Q: Which surface of the target does the binder cover?

A: The target is an 8-oxo-dGTP diphosphatase from Cyclobacteriaceae. The binder, a nanobody, covers strands and loops rich in isoleucine, bordered by lysines. All structures and outcomes here are computed, with no experimental confirmation.

Q: Here are the sequences, numbered sequentially along each chain rather than by an antibody scheme.

Target: MNKIIPVSCAVIFFQDKILAVRRSPQMPLAGFWEFPGGKVEKAESAQQCLQREILEELNLKIQIGNELPLSEHSYIEGITIQLIPFLAQINSGEITLLEHDKYLWLGVNELFEVNWAIADIPIVQYLKENWTELITD

Starting binder: EVQLVESGGGLVQPGGSLTLSCAASGSTFGIILTAWYRQAPGKKRELVAGIIDDGETFYMDSVKGRFTISRDNAKNSVYLQMNSLRAEDTAVYYCAALQRLPGPFPAYWGQGTLVTVSS

Structure prediction before any mutation:
């Protein structure tokens, strides 16, 4: 059998930049940067998951935009992680780091100045290659 | 890092029951899934059952209705209740866990516990 576990993440953009967050010292692999998000639970959509996770992690309400290309990877036989990234904008709130220890707003030329989690790198590469279409207003 | 230790394997007659336990220790925060696999001699290891952090469970077809996976969060343990055992269930059973970390989702494996079903 093959079990698919959906995980969503948010590419939150503002003023020609995207939001990256850093894992805290208490987390495994501390110091790596990622897009915020989490596992999609049984009774919710990927978008509902993302709104819940971003509120829990950052104290923000977001408006979810276009889905970006998803990626799949099997880290353990018979189980596939499906990473579903979405563009998003802040509707309300001020960033409060409830789980992560640092954040940065990164422009296109700054994207690779931080140590991204490996799973996020394909998303970052896609953003760099499509930046004007996706991020620049 | 996560360590997984299986227990509860043994010899049982057809139709009998066993309960396997998987105890997790170490840096267990962020485990999103714990699963049981089995490997019979000369066969590929196969996924038997799993439990997700939201409580959802799933089973391979041949064990549905006979096996039940459950979790005790206070003990950091996952259990596989195996009922109506058959000779084809004979295998080494492995516990595995998948953890959400930055970058890869690392998988951890126990060393296995042998289950033998024979007359």
């Amino acid at each position: 059998m093959n079990k698919i576990i959906p995980v969503s993440c948010a590419v939150i953009f503002f003023q020609d930049k995207i939001l990256a967050v850093r894992r805290s010292p208490q987390m495994p692999l501390a110091g790596f940067w990622e897009f915020p998000g989490g596992k999609v639970e049984k009774a919710e959509s990927a978008q509902q998951c993302l709104q819940r996770e971003i509120l829990e992690e950052l104290n923000l309400k977001i408006q979810i935009g276009n889905e970006l290309p998803l990626s799949e990877h099997s880290y353990i036989e018979g189980i596939t992680i499906q990473l579903i990234p979405f563009l998003a904008q802040i509707n309300s709130g001020e960033i409060t780091l409830l789980e992560h220890d640092k954040y940065l707003w990164l422009g296109v030329n700054e994207l690779f100045e931080v140590n991204w989690a490996i799973a996020d790198i394909p998303i970052v590469q896609y953003l760099k290659e499509n930046w004007t279409e996706l991020i620049t207003d | 890092e996560v360590q997984l230790v299986e227990s509860g394997g043994g010899l049982v007659q057809p139709g009998g029951s066993l309960t396997l336990s998987c105890a997790a220790s170490g840096s267990t925060f962020g485990i999103i899934l714990t699963a049981w696999y089995r490997q019979a001699p000369g066969k590929k290891r196969e996924l038997v059952a799993g439990i997700i952090d939201d409580g959802e469970t799933f089973y391979m077809d041949s064990v549905k209705g006979r096996f039940t996976i459950s979790r005790d969060n206070a003990k950091n343990s996952v259990y596989l209740q195996m009922n109506s055992l058959r000779a084809e269930d004979t295998a080494v059973y492995y516990c595995a866990a998948l953890q959400r970390l930055p970058g890869p989702f690392p998988a951890y494996w126990g060393q296995g516990t042998l289950v033998t079903v024979s007359s």

Could the binder mutation Phe58Tyr give a tighter hold on the target?

A: Phe58, in CDR2, rests against target Met1 and Lys3. The prediction is a looser hold. Tyrosine keeps both contacts, so they don't explain the loss.

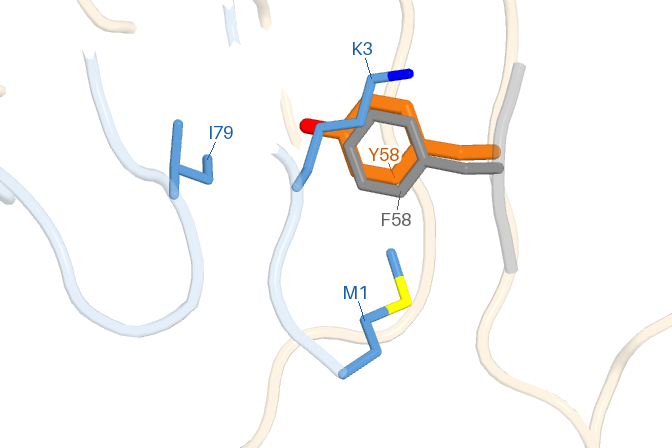
Phe58Tyr beside target Met1, Lys3 and Ile79, with the old side chain gray, the new orange and target residues blue. In every panel, a dashed line is a polar contact in that particular model; the text goes by what most predictions agree on, which may be fewer bonds.

Q: True or false: Ile32Val+Glu56Ile+Arg100Phe+Leu101Gly strengthens binding.

A: Glu56 forms a salt bridge with target Lys3, Leu101 lies against target Pro28 and Leu29, and Ile32 and Arg100 make only glancing contact. False; predicted binding weakens. Phe100 reaches target Ile81, but the bridge and Leu101's packing disappear, plausibly outweighing that gain.

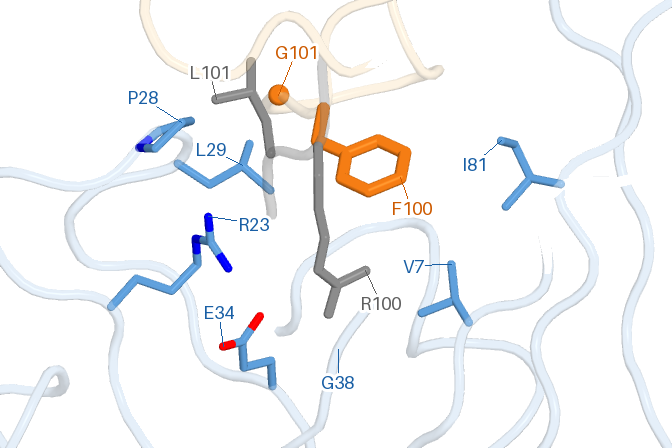
Arg100Phe and Leu101Gly near target Arg23, Pro28, Leu29 and Ile81.

Q: What does Glu56Asp do to binding?

A: It shortens the CDR2 side chain paired with target Lys3. Modelled binding is about unchanged. Aspartate keeps the salt bridge, suggesting either length serves. The starting sequence remains the working design.

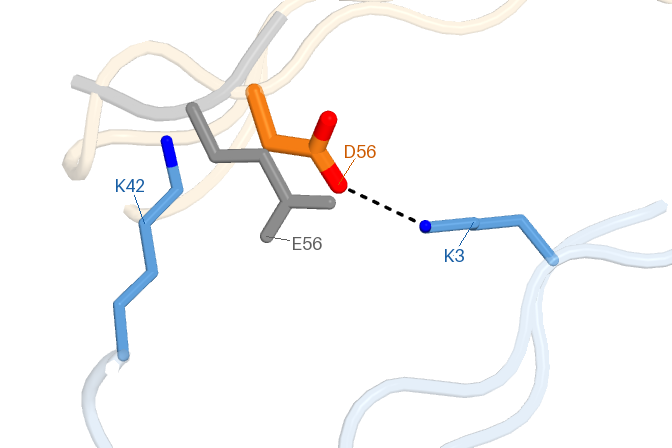
Glu56Asp beside target Lys3 and Lys42.

Q: Does Pro102Gly+Pro104Asp+Phe105Ile leave binding better or worse?

A: In CDR3, Pro102 contacts target Arg23, Leu29, Phe32 and Ala117; Pro104 meets target Tyr75 and Ile118; Phe105 meets target Tyr75 and Ile81. Better, by prediction, and this becomes the working design. Asp104 stays on Ile118 and Ile105 on Tyr75, while binder Gly103 gains a backbone-to-backbone hydrogen bond with Ile118. Removing two rigid prolines may let the loop settle, though no mutation is isolated.

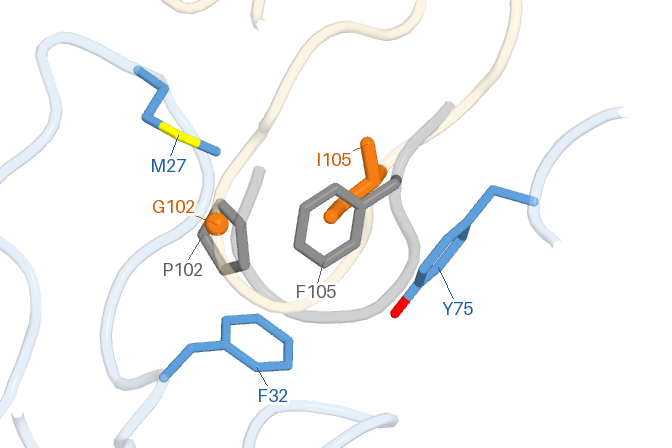
Pro102Gly and Phe105Ile near target Met27, Phe32 and Tyr75, with the old binder laid onto the new pose.

Q: Is Phe29Ser+Phe58Val+Gly102Leu expected to keep, gain or lose binding?

A: Phe29 grazes target Gln26, Phe58 covers target Met1 and Lys3, and Gly102 brushes target Met27 and Phe32. It is expected to lose heavily. No reliable complex emerges, so the cause is unclear.

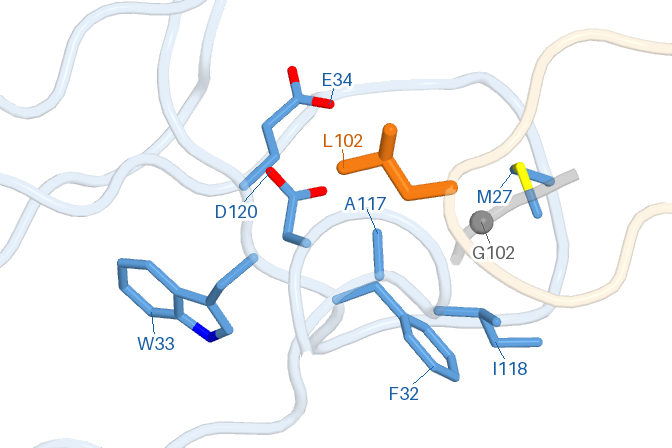
Gly102Leu near target Met27, Phe32 and Ile118, with the variant laid onto the earlier pose.

Q: Could Phe58Met tighten the hold?

A: This replaces the ring against target Met1 and Lys3. No, the computed hold is far looser. Methionine touches both, but the binder shifts and its Ile52 leaves target Ile5 and Lys39. Since tyrosine also fares worse, the plain phenyl ring may help seat CDR2.

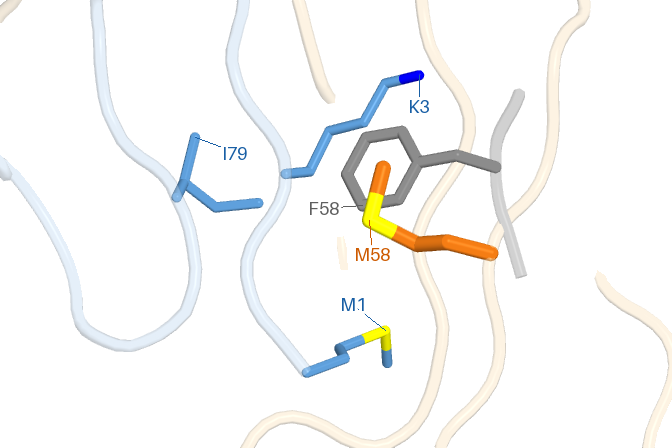
Phe58Met beside target Met1, Lys3 and Ile79.

Q: True or false: Asp54Tyr strengthens binding.

A: Asp54, in CDR2, pairs with target Lys39, though it sits near the target's negative Glu41. False; predicted binding is much weaker. The binder has no dependable placement, perhaps because a bulky neutral ring cannot replace the charge pair.

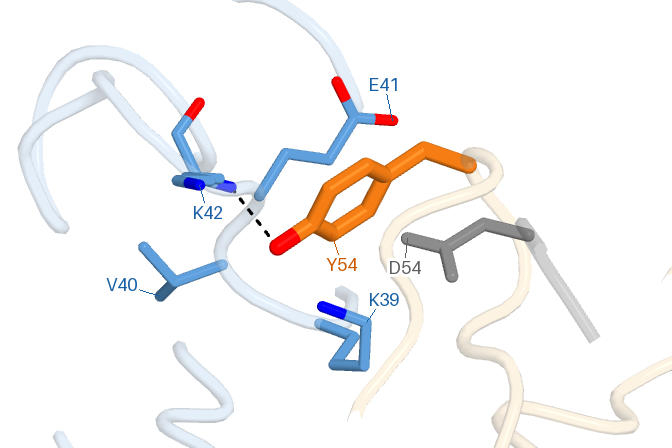
Asp54Tyr near target Lys39, Glu41 and Lys42.

Q: Explain what Ile52Leu+Glu56Asp+Phe58Val+Leu101Ile does to binding.

A: Ile52 lies against target Ile5 and Lys39, Glu56 now bridges target Lys3 and Lys39, Phe58 covers target Met1 and Lys3, and Leu101 skims target Met27. The combination severely impairs modelled binding. Its contacts are uncertain, but losing Phe58 is a reasonable suspect given earlier steps.

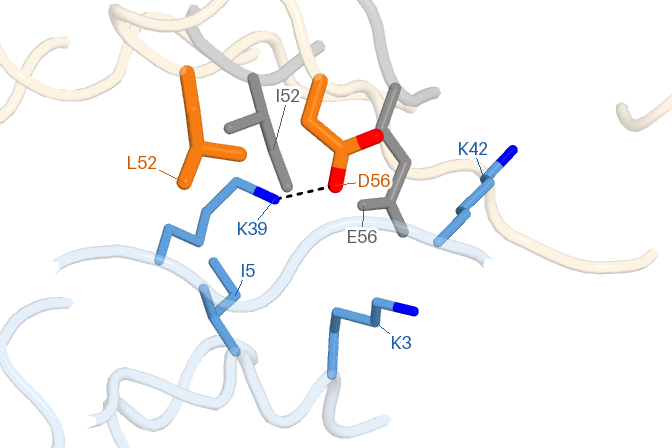
Ile52Leu and Glu56Asp near target Lys3, Ile5, Lys39 and Lys42.

Q: Is Tyr59Trp+Ile105Leu+Ala107Tyr better or worse than the working design?

A: Tyr59 grazes target Met1, while Ile105 and Ala107 sit on target Tyr75 and Ile76 respectively. Far worse, the prediction says. Leu105 adds target Ile81 and Tyr107 adds Tyr75, but the binder moves and its Leu47 leaves target Ile79. The added bulk may disturb the wider fit.

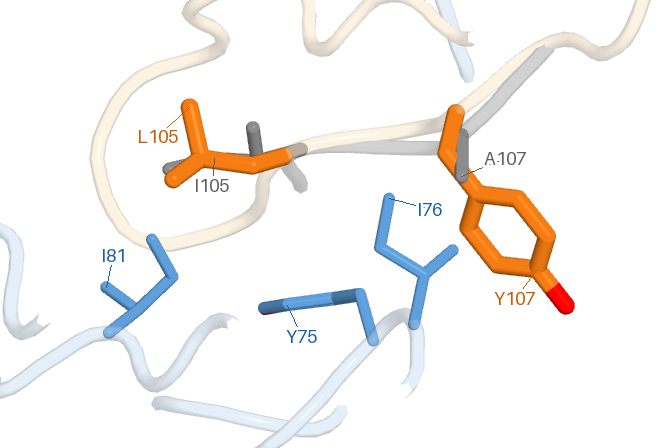
Ile105Leu and Ala107Tyr near target Tyr75, Ile76 and Ile81, with the old binder laid onto the new pose.

Q: Should Leu101Ile alone keep, gain or lose binding?

A: Leu101, in CDR3, only skims target Met27. A gain is predicted, and the mutation joins the working design. Ile101 merely brushes target Leu29, so contacts don't explain it; branching nearer the backbone might steady the loop.

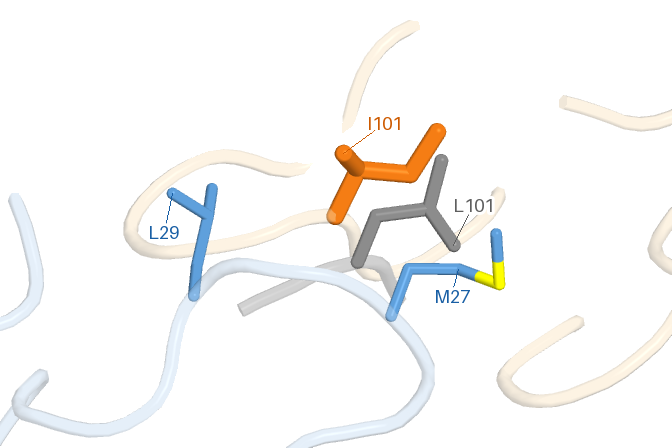
Leu101Ile beside target Met27 and Leu29.

Q: Could Glu56Asp+Gly103Leu+Pro106Ile+Ala107Asp give a tighter hold?

A: Glu56 contacts target Lys3, Lys39 and Lys42, Gly103 bonds to target Ile118's backbone, Pro106 has no steady partner, and Ala107 meets target Ile76. Yes, the predicted hold is far tighter, and all four carry forward. The binder shifts, with Leu103 nestling against target Cys9, Leu83 and Asp120. Asp56 retains the Lys3 bridge, Asp107 retains Ile76, and Ile106 grazes target Leu29. Leucine filling a largely nonpolar site is a plausible reason, but its contribution isn't isolated.

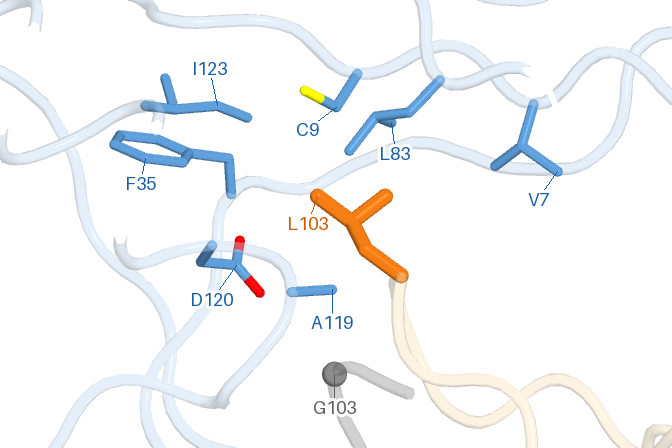
Gly103Leu near target Cys9, Leu83 and Asp120, with the old binder laid onto the new pose.

Q: True or false: Leu103Phe+Asp104Ser+Ile105Glu+Asp107Val strengthens binding.

A: Leu103 occupies that site, Asp104 now bridges target Arg23, Ile105 contacts target Tyr75 and Ile81, and Asp107 meets target Ile76. False; computed binding drops sharply. Phe103 lies elsewhere, by target Phe32 and Trp116, Ser104 lacks the bridge, and Glu105 hydrogen-bonds to Tyr75 but loses Ile81. Any of these could contribute.

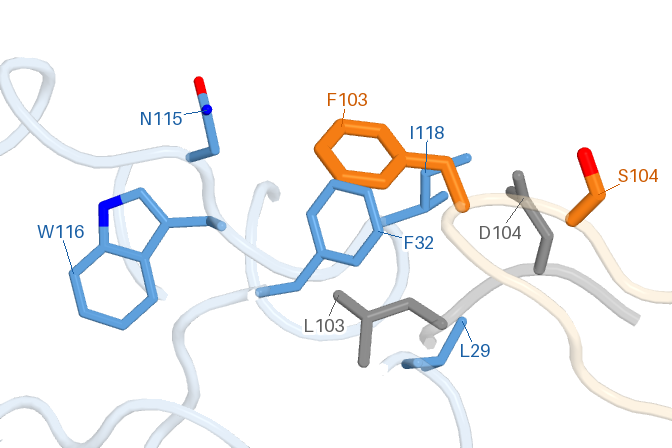
Leu103Phe and Asp104Ser near target Leu29, Phe32, Trp116 and Ile118.

Q: What does Ile32Glu+Ile101Asp+Gly102Tyr do to binding?

A: Ile32, in CDR1, leans on target Lys39, Ile101 contacts target Arg23 and Pro28, and Gly102 brushes target Arg23 and Glu34. Predicted binding is greatly impaired, leaving no trustworthy arrangement. Two new charges may spoil the packing, or tyrosine may crowd the loop.

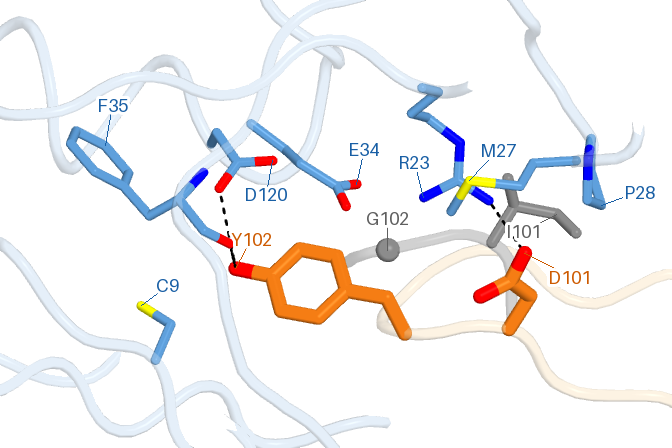
Gly102Tyr and Ile101Asp near target Arg23, Pro28 and Glu34.

Q: Does Phe29Ser+Leu103Tyr+Asp104Leu+Ile105Glu bind better or worse?

A: Phe29 has no stable contact, while the other three hold the target's Cys9 site, Arg23, and Tyr75 with Ile81, respectively. Much worse, as modelled. The placement is unresolved, but changing three neighboring CDR3 anchors probably costs too much.

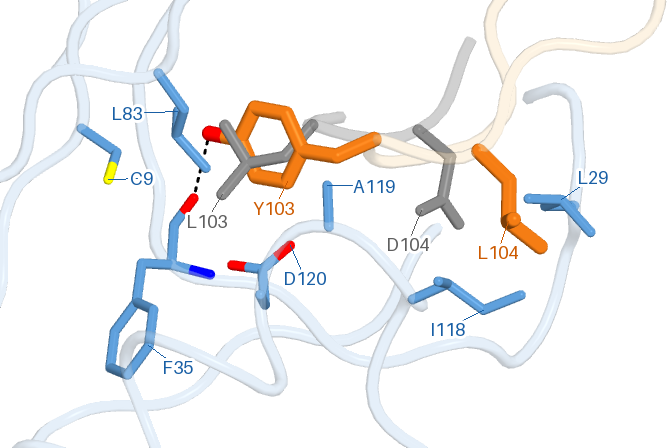
Leu103Tyr and Asp104Leu near target Cys9, Leu83, Ala119 and Asp120.

Q: Is Phe58Val+Ala96Lys+Ile106Pro likely to keep, gain or lose binding?

A: Phe58 covers target Met1 and Lys3, while Ala96 and Ile106 lightly touch target Ile76 and Leu29 respectively. A large loss is expected. Val58 trades Lys3 for target Ile79, and Lys96 bonds to target Tyr75's backbone, but binder Tyr37 loses Ile76 and its hydrogen bond to target Glu77. Both the missing ring and the disturbed framework contact may matter.

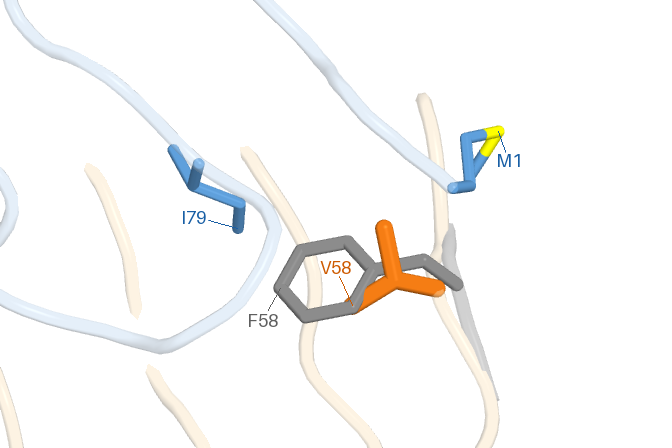
Phe58Val beside target Met1 and Ile79, with the old binder laid onto the new pose.

Q: Which design is best overall?

A: The one carrying Glu56Asp+Leu101Ile+Pro102Gly+Gly103Leu+Pro104Asp+Phe105Ile+Pro106Ile+Ala107Asp. Its predicted binding is far better than the start's, with a confidently modelled interface.

Final binder: EVQLVESGGGLVQPGGSLTLSCAASGSTFGIILTAWYRQAPGKKRELVAGIIDDGDTFYMDSVKGRFTISRDNAKNSVYLQMNSLRAEDTAVYYCAALQRIGLDIIDYWGQGTLVTVSS

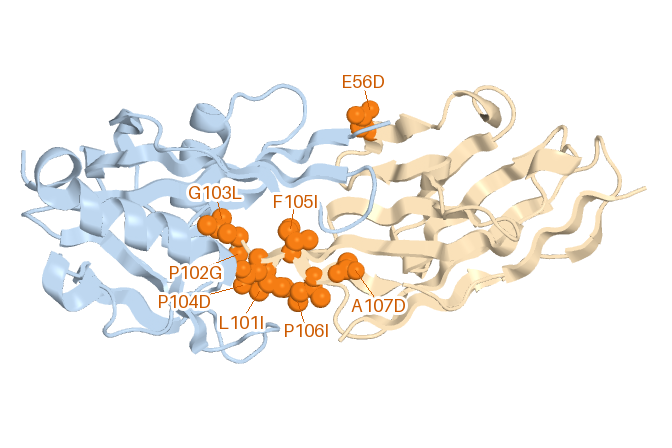
The whole final complex, target pale blue and binder pale orange, with side chains that differ from the start as orange spheres.

Q: What does this target want from a binder?

A: The predictions favor a CDR3 with aliphatic side chains: Ile101 by target Arg23 and Pro28, Leu103 against target Cys9 and Leu83, and Ile105 on target Tyr75 and Ile81. Between them sit a small Gly102 and an acidic Asp104 paired with Arg23. Of these, only Ile101 has support from a single mutation.

In CDR2, they favor phenylalanine at 58 and acidic residues facing the target's lysines. Framework Tyr37, Leu47 and Trp109 cover the target's Ile76 to Ile79 stretch, though no step varies them. The predictions argue against replacing Phe58 or putting tyrosine at 54 and, less certainly because those mutations come in groups, against bulk at 102, aromatics at 103 and glutamate at 105.